The target was the ATP-dependent dethiobiotin synthetase BioD from Emcibacteraceae.

Target sequence: MSRIIFVTSTGTGIGKTHVTCEAIRNRINSGFLVNALKPIISGFDPAEVENSDTGLLLQALGRDSSEENIAAISPWRFSAPLSPDQAAVQEDQPLDLDALVEFCKTSCRDDYDYHFIEGVGGLMVPLNDRHTVLDWIKALDCDIWLVAGTYLGSLSHTLTACDVLHHHDIKLSQLILSESAENSVGLQQTATTLGNFLQKIPITGIRRQEEN

Starting minibinder sequence: SDNEETLTIKGVKFVIDKEELSEEDVKVILETLKSIAKQVEKIDDDDISPDDVIEMAYLSLGFIKEVDKSLGFVQKLKLSKNGEPPVFKFSKKN

Computed backbone of the complex, before any changes:
């Protein structure tokens, strides 16, 4: 039986792709068959695939950046660097929740051990004029990982996202704190504080690699 | 064995090959697993599964290695059938 894990976050650019790529590599190194999807990507430049979320996922999976491989994991690709609802309107390609859910279910074949589905933006980002990423998550009924940061204000954003998930009876499997470039109180203190409020959820902190 | 240290958390067995691992590798692995165990003790059994513990270990130790390139261990998970526990084994990089 395949495991399906949806990776969402509290916002854009927090570390969803970094977490997903590491999760893929860990399973491949243990000898598992792994697949991954990034069904919706905005700001996509076909001339610069290797640095896009889609390109990074393909690299972690050990696949080339052919059009066939790109389309297999990211069938909704928008050039506009906007939220998915706005990019879809601008490019006259509205996102349909039922089509999105059907793509994910069809793509998560049983001959893989693990499927990772990477969301777009944050938990409540609109996909169209009626649905958000939360609606997509509810329709899939799979394991949920939430990626959060450690910047000033991240505690409120994280607790709000967790409260939304709890209100909708969605059990969070992992809360993953990705250390931000500019921290408020740092990774350890952020994890400690969140642990006081989120006593039923595993919390894993990820330190930022220094760049110079 | 005397060359292996083991720890079990929520039915997941962790095996540390001390013969080939440096003292720092062993220390980092054990500190991380003890931190995971401490967190797991506070969570009701119905709210956490062996799979959740596996994910905590993969994420914590995978990213520690990404940040600290001096660490020389690899980790591999083996799932087993017939009621045997999942085993997470740590050994030296080739």
């Amino acid at each position: 039986m395949s495991r399906i894990i949806f990776v969402t976050s509290t916002g854009t650019g927090i570390g969803k792709t970094h977490v997903t790529c590491e999760a893929i590599r860990n399973r491949i190194n243990s000898g598992f068959l792994v697949n991954a999807l990034k069904p919706i990507i905005s700001g996509f430049d076909p001339a610069e695939v290797e640095n896009s979320d889609t390109g990074l996922l393909l690299q972690a999976l050990g696949r080339d950046s052919s059009e066939e491989n790109i389309a297999a994991i990211s069938p909704w690709r928008f050039s506009a660097p906007l939220s998915p609802d706005q990019a879809a309107v601008q490019e006259d390609q509205p996102l349909d929740l039922d089509a999105l859910v059907e793509f994910c279910k069809t793509s998560c074949r049983d001959d893989y051990d693990y499927h990772f589905i990477e969301g777009v933006g944050g938990l409540m980002v609109p996909l169209n004029d009626r649905h958000t990423v939360l609606d997509w998550i509810k329709a899939l009924d799979c394991d949920i990982w939430l990626v959060a940061g450690t910047y000033l204000g991240s505690l409120s954003h994280t607790l709000t996202a967790c409260d939304v998930l709890h209100h909708h009876d969605i059990k969070l499997s992992q809360l993953i704190l990705s250390e931000s470039a500019e921290n408020s109180v740092g990774l350890q203190q952020t994890a400690t504080t969140l642990g006081n409020f989120l006593q039923k959820i595993p919390i894993t902190g990820i330190r930022r690699q220094e760049e110079n | 064995s005397d060359n292996e240290e083991t720890l079990t958390i929520k039915g997941v067995k962790f095996v540390i090959d001390k013969e080939e691992l440096s003292e720092e590798d062993v220390k980092v692995i054990l500190e991380t697993l003890k931190s995971i165990a401490k967190q797991v003790e506070k969570i009701d059994d119905d709210d956490i599964s062996p799979d959740d513990v596996i994910e905590m270990a993969y994420l914590s130790l995978g990213f520690i290695k990404e940040v600290d390139k001096s660490l020389g261990f690899v980790q591999k998970l083996k799932l087993s059938k017939n009621g045997e526990p999942p085993v997470f084994k740590f050994s030296k990089k080739n």

All structures and binding effects described here were computed, and only experiments could confirm them.

## Mutant 1: positions 47 and 52

With binder aspartates 47 and 52 both changed to glutamate, predicted affinity held steady, and the starting design remained the baseline. In its loop, Glu47 kept the old contacts and added a salt bridge to target Lys200. In helix 2, Glu52 lost a backbone hydrogen bond to target Gln174 and gained contact with Ser173. Gain and loss may have cancelled.

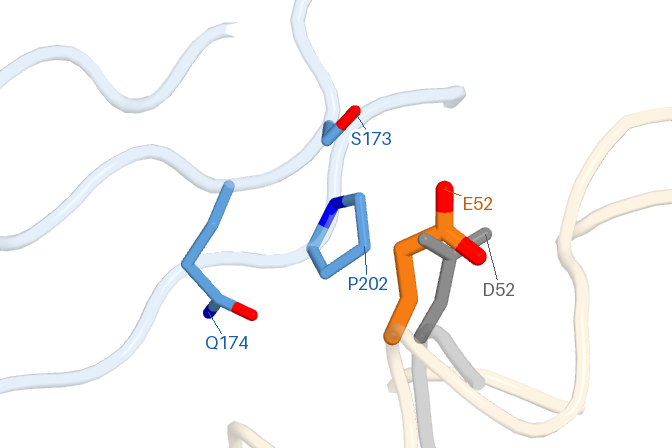
Binder aspartate 52 (gray) to glutamate (orange), with target Ser173, Gln174 and Pro202 in blue. Here and below, any dashes link polar atoms that lie close in one sampled model; a bond that most other predictions lack is treated as absent in the text.

## Mutant 2: positions 47 and 77

After the substitutions aspartate 47 to asparagine and leucine 77 to threonine, modelled binding moved downward, and neither was kept. Neutral Asn47 no longer rested against target Lys200, perhaps for want of a negative charge. Thr77, in strand 3, still met target Phe32 but lost the backbone hydrogen bond to Ser30. New contacts elsewhere did not make up the difference.

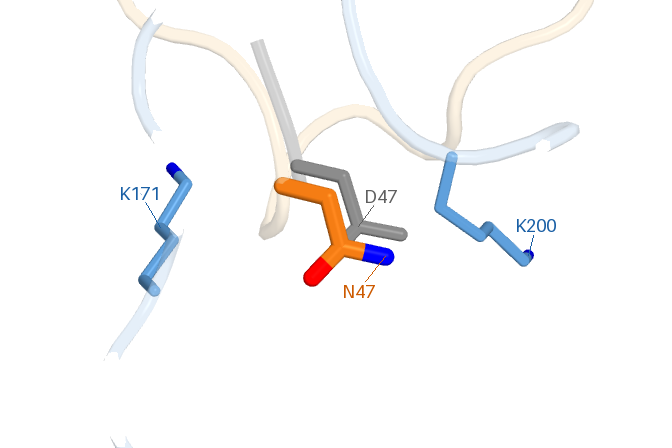
Aspartate 47 to asparagine, with target Lys171 and Lys200.

## Mutant 3: positions 48, 58 and 63

The complex bearing isoleucine 48 to valine, tyrosine 58 to isoleucine and phenylalanine 63 to leucine was predicted to be far looser, so the baseline stood. The original side chains had covered, respectively, target Pro202, the Asn26 region and a patch including Val19 and Ile206. Shrinking all three plausibly removed too much packing, but this mutant could not be placed reliably on the target, leaving its contacts unknown.

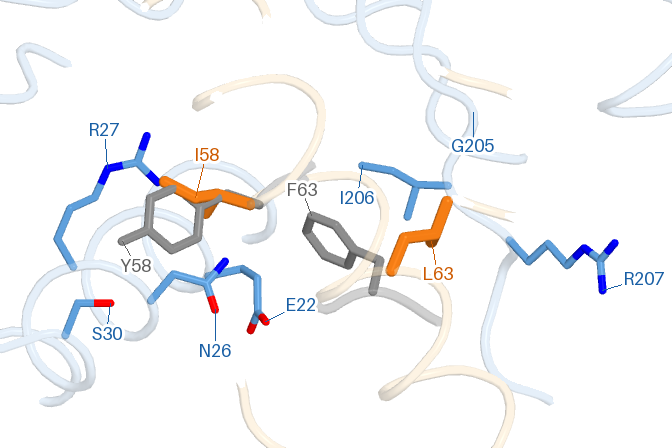
Phenylalanine 63 to leucine and tyrosine 58 to isoleucine, overlaid on the baseline pose, with target Glu22, Asn26, Arg27 and Ile206.

## Mutant 4: positions 58 and 67

With tyrosine 58 changed to phenylalanine and valine 67 to tyrosine, predicted engagement intensified, and this mutant became the baseline. Both sites lay in helix 2. Phe58 gave up the hydrogen bond to target Ser30 but stayed against Asn26 and Arg27, suggesting that the hydroxyl was dispensable. Val67 had touched target Arg207 and Gln209, whereas Tyr67 lay against Arg207 and hydrogen-bonded to it. Either substitution could have supplied the gain.

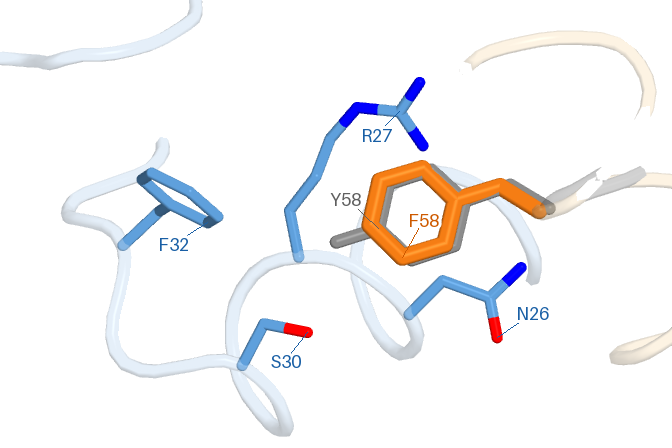
Tyrosine 58 to phenylalanine, with target Asn26, Arg27, Ser30 and Phe32.

## Mutant 5: positions 52, 63 and 77

The mutant combining aspartate 52 to glutamate, phenylalanine 63 to isoleucine and leucine 77 to glycine looked like a far worse binder in the prediction and was dropped. Glu52 traded its backbone hydrogen bond to target Gln174 for a salt bridge to Lys171. Ile63 kept target Ile206 but lost His18, Val19 and Glu22, while Gly77 only grazed target Ser30 and Phe32. The lost packing probably outweighed the new charge pair.

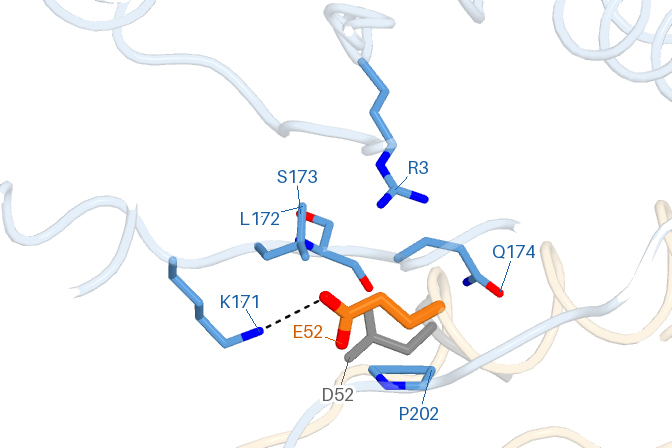
Aspartate 52 to glutamate, with target Lys171, Ser173, Gln174 and Pro202.

## Mutant 6: positions 58 and 63

With phenylalanine 58 to leucine and phenylalanine 63 to tyrosine introduced, predicted affinity fell sharply, and the baseline was retained. Leu58 stopped packing against target Asn26. Tyr63 hydrogen-bonded to the backbone of target Val19 but lost packing with it and His18, perhaps because the hydroxyl displaced the ring. Binder Leu77 also lost its hydrogen bond to target Ser30.

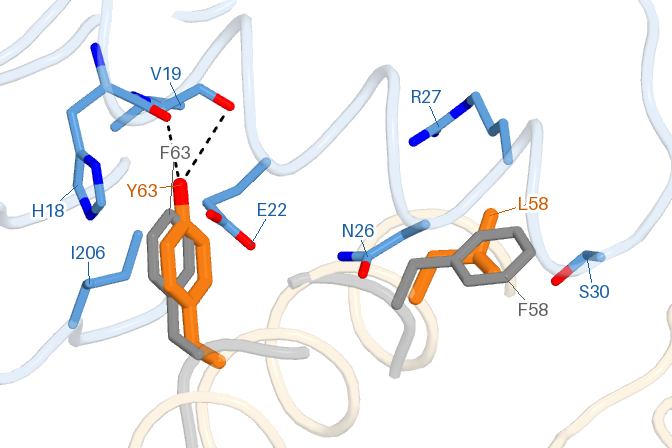
Phenylalanine 63 to tyrosine and phenylalanine 58 to leucine, with target His18, Val19, Asn26 and Arg27.

## Mutant 7: positions 55, 58 and 79

After glutamate 55 to leucine, phenylalanine 58 to leucine and leucine 79 to phenylalanine, modelled binding moved far below the baseline, and all three were discarded. Glu55, in helix 2, had formed salt bridges with target Arg3 and Arg27, which leucine could not replace. Leu58 and the loop residue Phe79 kept their predecessors' partners, so the missing charge was the likeliest cause, although backbone hydrogen bonds were also lost elsewhere.

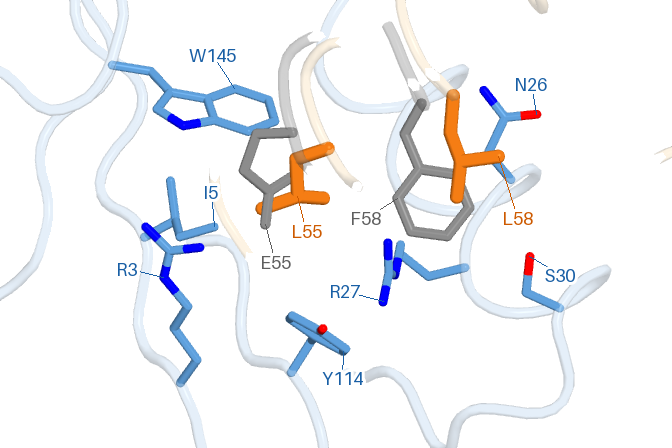
Glutamate 55 and phenylalanine 58 each to leucine, with target Arg3, Asn26, Arg27 and Trp145.

## Mutant 8: position 67

The complex bearing tyrosine 67 to tryptophan was predicted to be about as tight as the baseline, so tyrosine stayed. Trp67 still lay against target Arg207 but made no hydrogen bond to it. Either aromatic ring seemed adequate beside this arginine, with little depending on that bond.

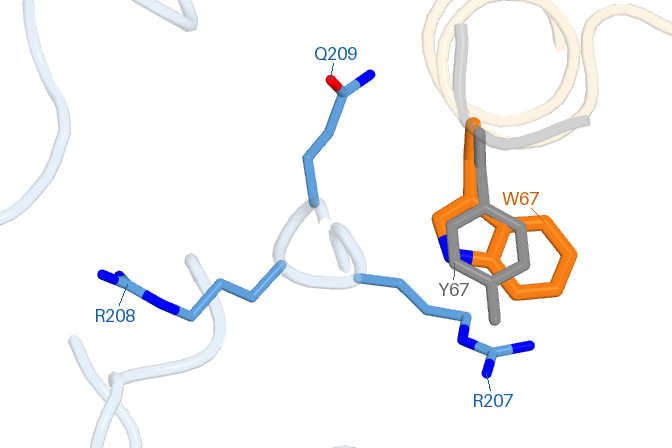
Tyrosine 67 to tryptophan, with target Arg207, Arg208 and Gln209.

## Mutant 9: positions 43 and 63

With isoleucine 43 changed to leucine and phenylalanine 63 to valine, predicted engagement faded greatly, and the mutant was set aside. Leu43 preserved the loop's contacts with target Lys200 and Pro202. Val63 touched target Ile206 and Arg207 but no longer reached His18, Val19 or Glu22, making it the likelier cause. Binder Leu59 also came away from target Trp145.

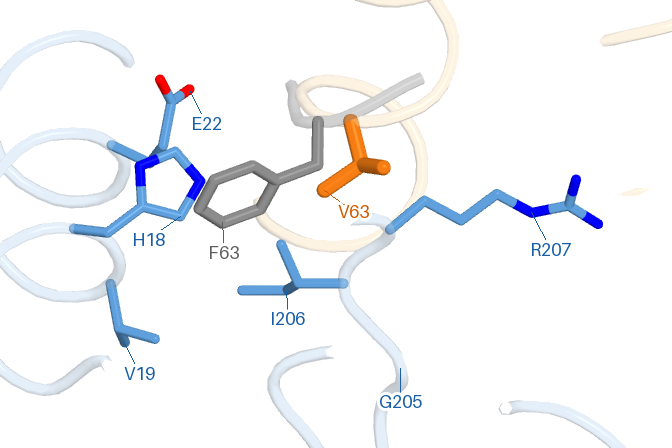
Phenylalanine 63 to valine, with target His18, Val19, Glu22, Ile206 and Arg207.

## Mutant 10: position 63

The phenylalanine 63 to asparagine mutant looked like neither a better nor a worse binder in the prediction, and Phe63 stayed. Asn63 lost the ring's packing against the target helix but kept Ile206 and hydrogen-bonded to target Glu22 and the Arg207 backbone. Polar bonds apparently compensated, an option the aliphatic side chains had lacked. Meanwhile, the backbone hydrogen bond to target Ser30 passed from binder Leu77 to Gln75.

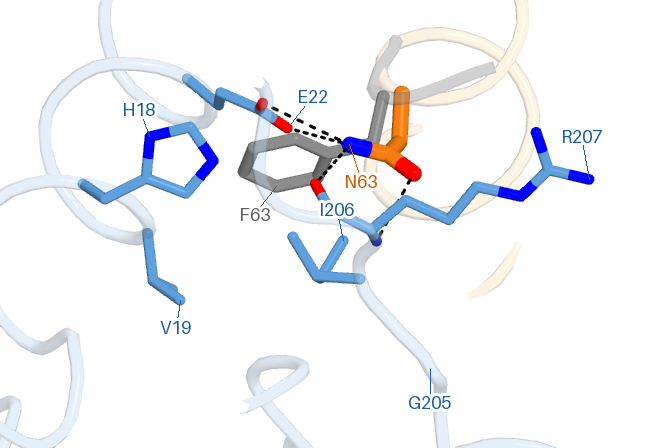
Phenylalanine 63 to asparagine, with target Glu22, Ile206 and Arg207.

## Mutant 11: position 62

With glycine 62 to valine introduced, predicted affinity fell steeply, so glycine was kept. Gly62, in helix 2, had only skimmed target Glu22 and Asn26. Val62 pressed against Asn26, while binder Phe58 and Leu77 lost their backbone hydrogen bonds to target Asn26 and Ser30. The branched, nonpolar side chain may have wedged the surfaces apart.

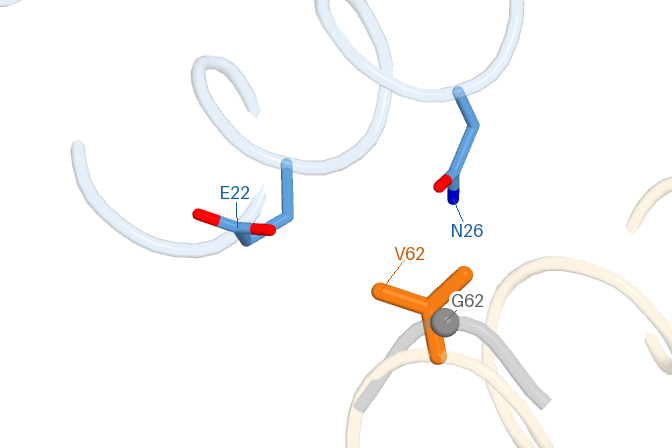
Glycine 62 to valine, with target Glu22 and Asn26.

## Mutant 12: positions 59 and 66

After leucine 59 to phenylalanine and glutamate 66 to leucine, both in helix 2, modelled binding moved sharply downward, and neither was adopted. Phe59 kept target Trp145 and Ile176 and reached on to Val19, Thr204 and Ile206. Leu66 removed a like-charge pairing with target Glu22 but hardly met Gln209. Binder Gln39, Phe58 and Phe63 each lost an interaction, so the larger ring may have gained its contacts at their expense.

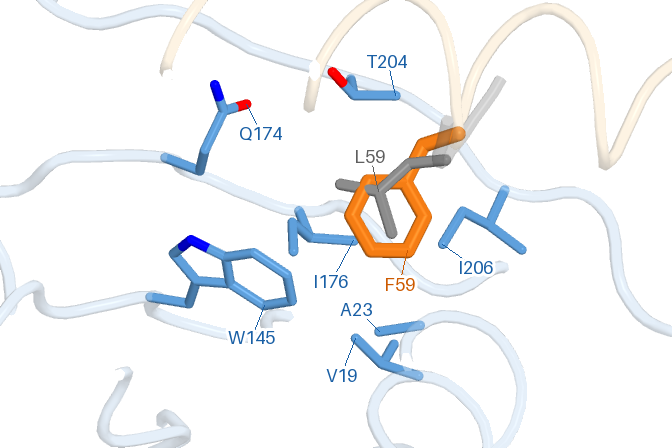
Leucine 59 to phenylalanine, with target Val19, Trp145, Ile176, Thr204 and Ile206.

## Mutant 13: positions 51 and 63

The complex bearing aspartate 51 to glutamate and phenylalanine 63 to aspartate was predicted to be about as tight as the baseline, which stayed in place. Glu51 leaned on target Arg3 as aspartate had. Asp63 left the target helix but kept Ile206, and formed a salt bridge with target Arg207 and a hydrogen bond to its backbone. Again, polar interactions seemed to stand in for the ring.

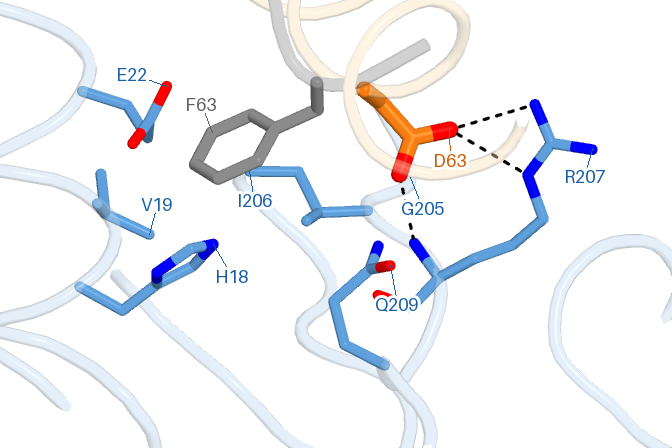
Phenylalanine 63 to aspartate, with target Glu22, Ile206 and Arg207.

## Mutant 14: position 75

With glutamine 75 changed to methionine, predicted engagement intensified, giving a new baseline. Both side chains, in strand 3, only brushed target Asn26 and Ser30, so direct contacts did not explain the gain. It may have been indirect: binder Lys76 gained a hydrogen bond to the backbone of target Asn29, and binder Leu59 reached target Gln174.

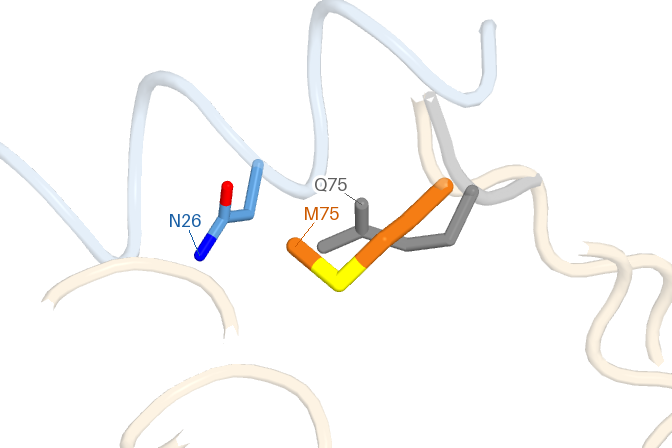
Glutamine 75 to methionine, with target Asn26.

## Mutant 15: positions 55 and 75

The mutant pairing glutamate 55 to methionine with methionine 75 to asparagine looked like a far worse binder in the prediction and was not kept. Met55 lay against target Arg27, Tyr114 and Trp145 but forfeited the salt bridges to Arg3 and Arg27. Asn75 made no lasting contact. As with Leu55, the lost charge was a probable cause, though neither mutant isolated it.

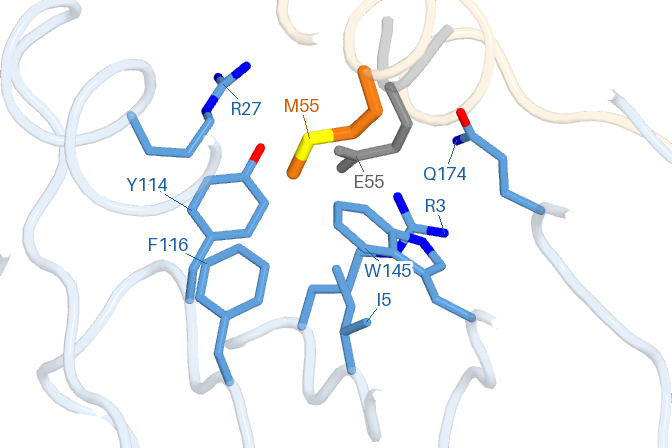
Glutamate 55 to methionine, with target Arg3, Arg27, Tyr114 and Trp145.

## Mutant 16: position 66

With glutamate 66 to glutamine introduced, predicted affinity held steady, and the baseline was unchanged. The amide replaced a like-charge pairing with target Glu22 by a hydrogen bond. However, the backbone hydrogen bond to target Gln209 disappeared, as did the contact of binder Leu59 with target Gln174, possibly offsetting the benefit.

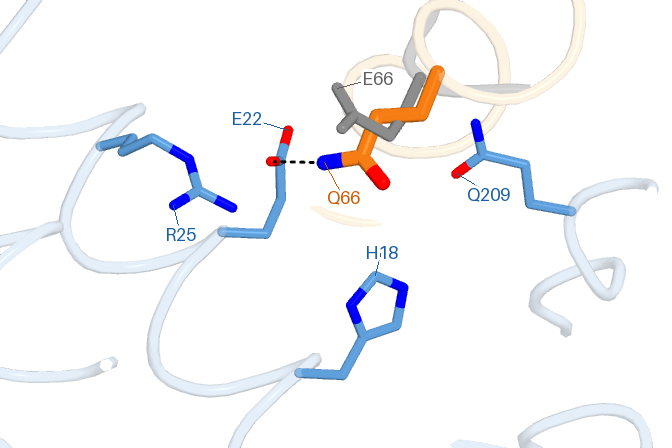
Glutamate 66 to glutamine, with target His18, Glu22 and Gln209.

## Mutant 17: positions 55, 62 and 66

After glutamate 55 to aspartate, glycine 62 to serine and glutamate 66 to glutamine, modelled binding moved upward, and all three were kept. Asp55 preserved the salt bridges to target Arg3 and Arg27 and added a hydrogen bond to Trp145. Ser62 hydrogen-bonded to target Glu22 and Asn26, which glycine had scarcely reached, and Gln66 bonded to target Glu22 and Gln209. Binder Asp51 also gained a salt bridge to target Arg3. Since Gln66 alone had been neutral, the gain probably required at least one of the other substitutions.

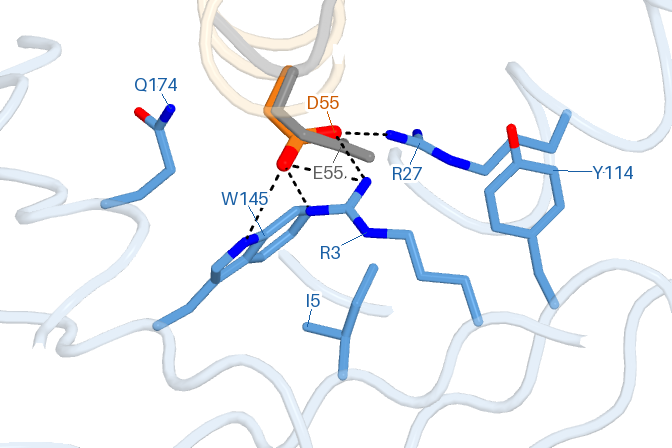
Glutamate 55 to aspartate, with target Arg3, Arg27, Trp145 and Gln174.

## What the predictions favored

Mutant 17 was the best design overall, with a confidently modelled interface and far better predicted binding than the start. It carried the new residues Asp55, Phe58, Ser62, Gln66, Tyr67 and Met75.

Final sequence: SDNEETLTIKGVKFVIDKEELSEEDVKVILETLKSIAKQVEKIDDDDISPDDVIDMAFLSLSFIKQYDKSLGFVMKLKLSKNGEPPVFKFSKKN

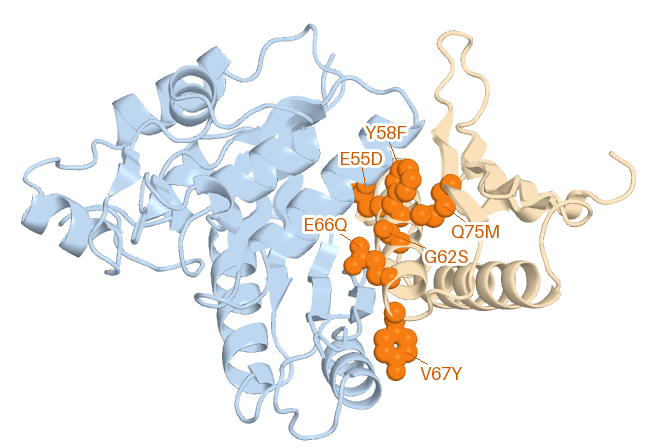
The final complex, with the target pale blue, the binder pale orange and side chains that differ from the start as orange spheres.

Binder helix 2 carried most of the interface. Along it, the predictions favored an acid at 55 for target Arg3 and Arg27, phenylalanine at 58 against target Asn26 and Arg27, and leucine at 59 against target Trp145 and Ile176. They also favored a small residue at 62 and an aromatic ring at 67 beside target Arg207. Ser62 and Gln66, in combination with Asp55, appeared to suit the polar surface around target Glu22. Position 63 accepted either phenylalanine or a short polar side chain, asparagine or aspartate, that bonded to target Arg207.

Outside that helix, the predictions favored methionine at binder position 75. The best design also retained Leu77 and Leu79 against target Phe32, and Gln39, Ile43, Asp47 and Ile48 along the target loop from Lys200 to Ile203.

The clearest thing to avoid was valine at binder position 62. Nonpolar residues at 55, aliphatic residues at 58 or 63, tyrosine at 63, phenylalanine at 59 and smaller residues at 77 also accompanied weaker predicted binding, though each was tested only alongside other substitutions.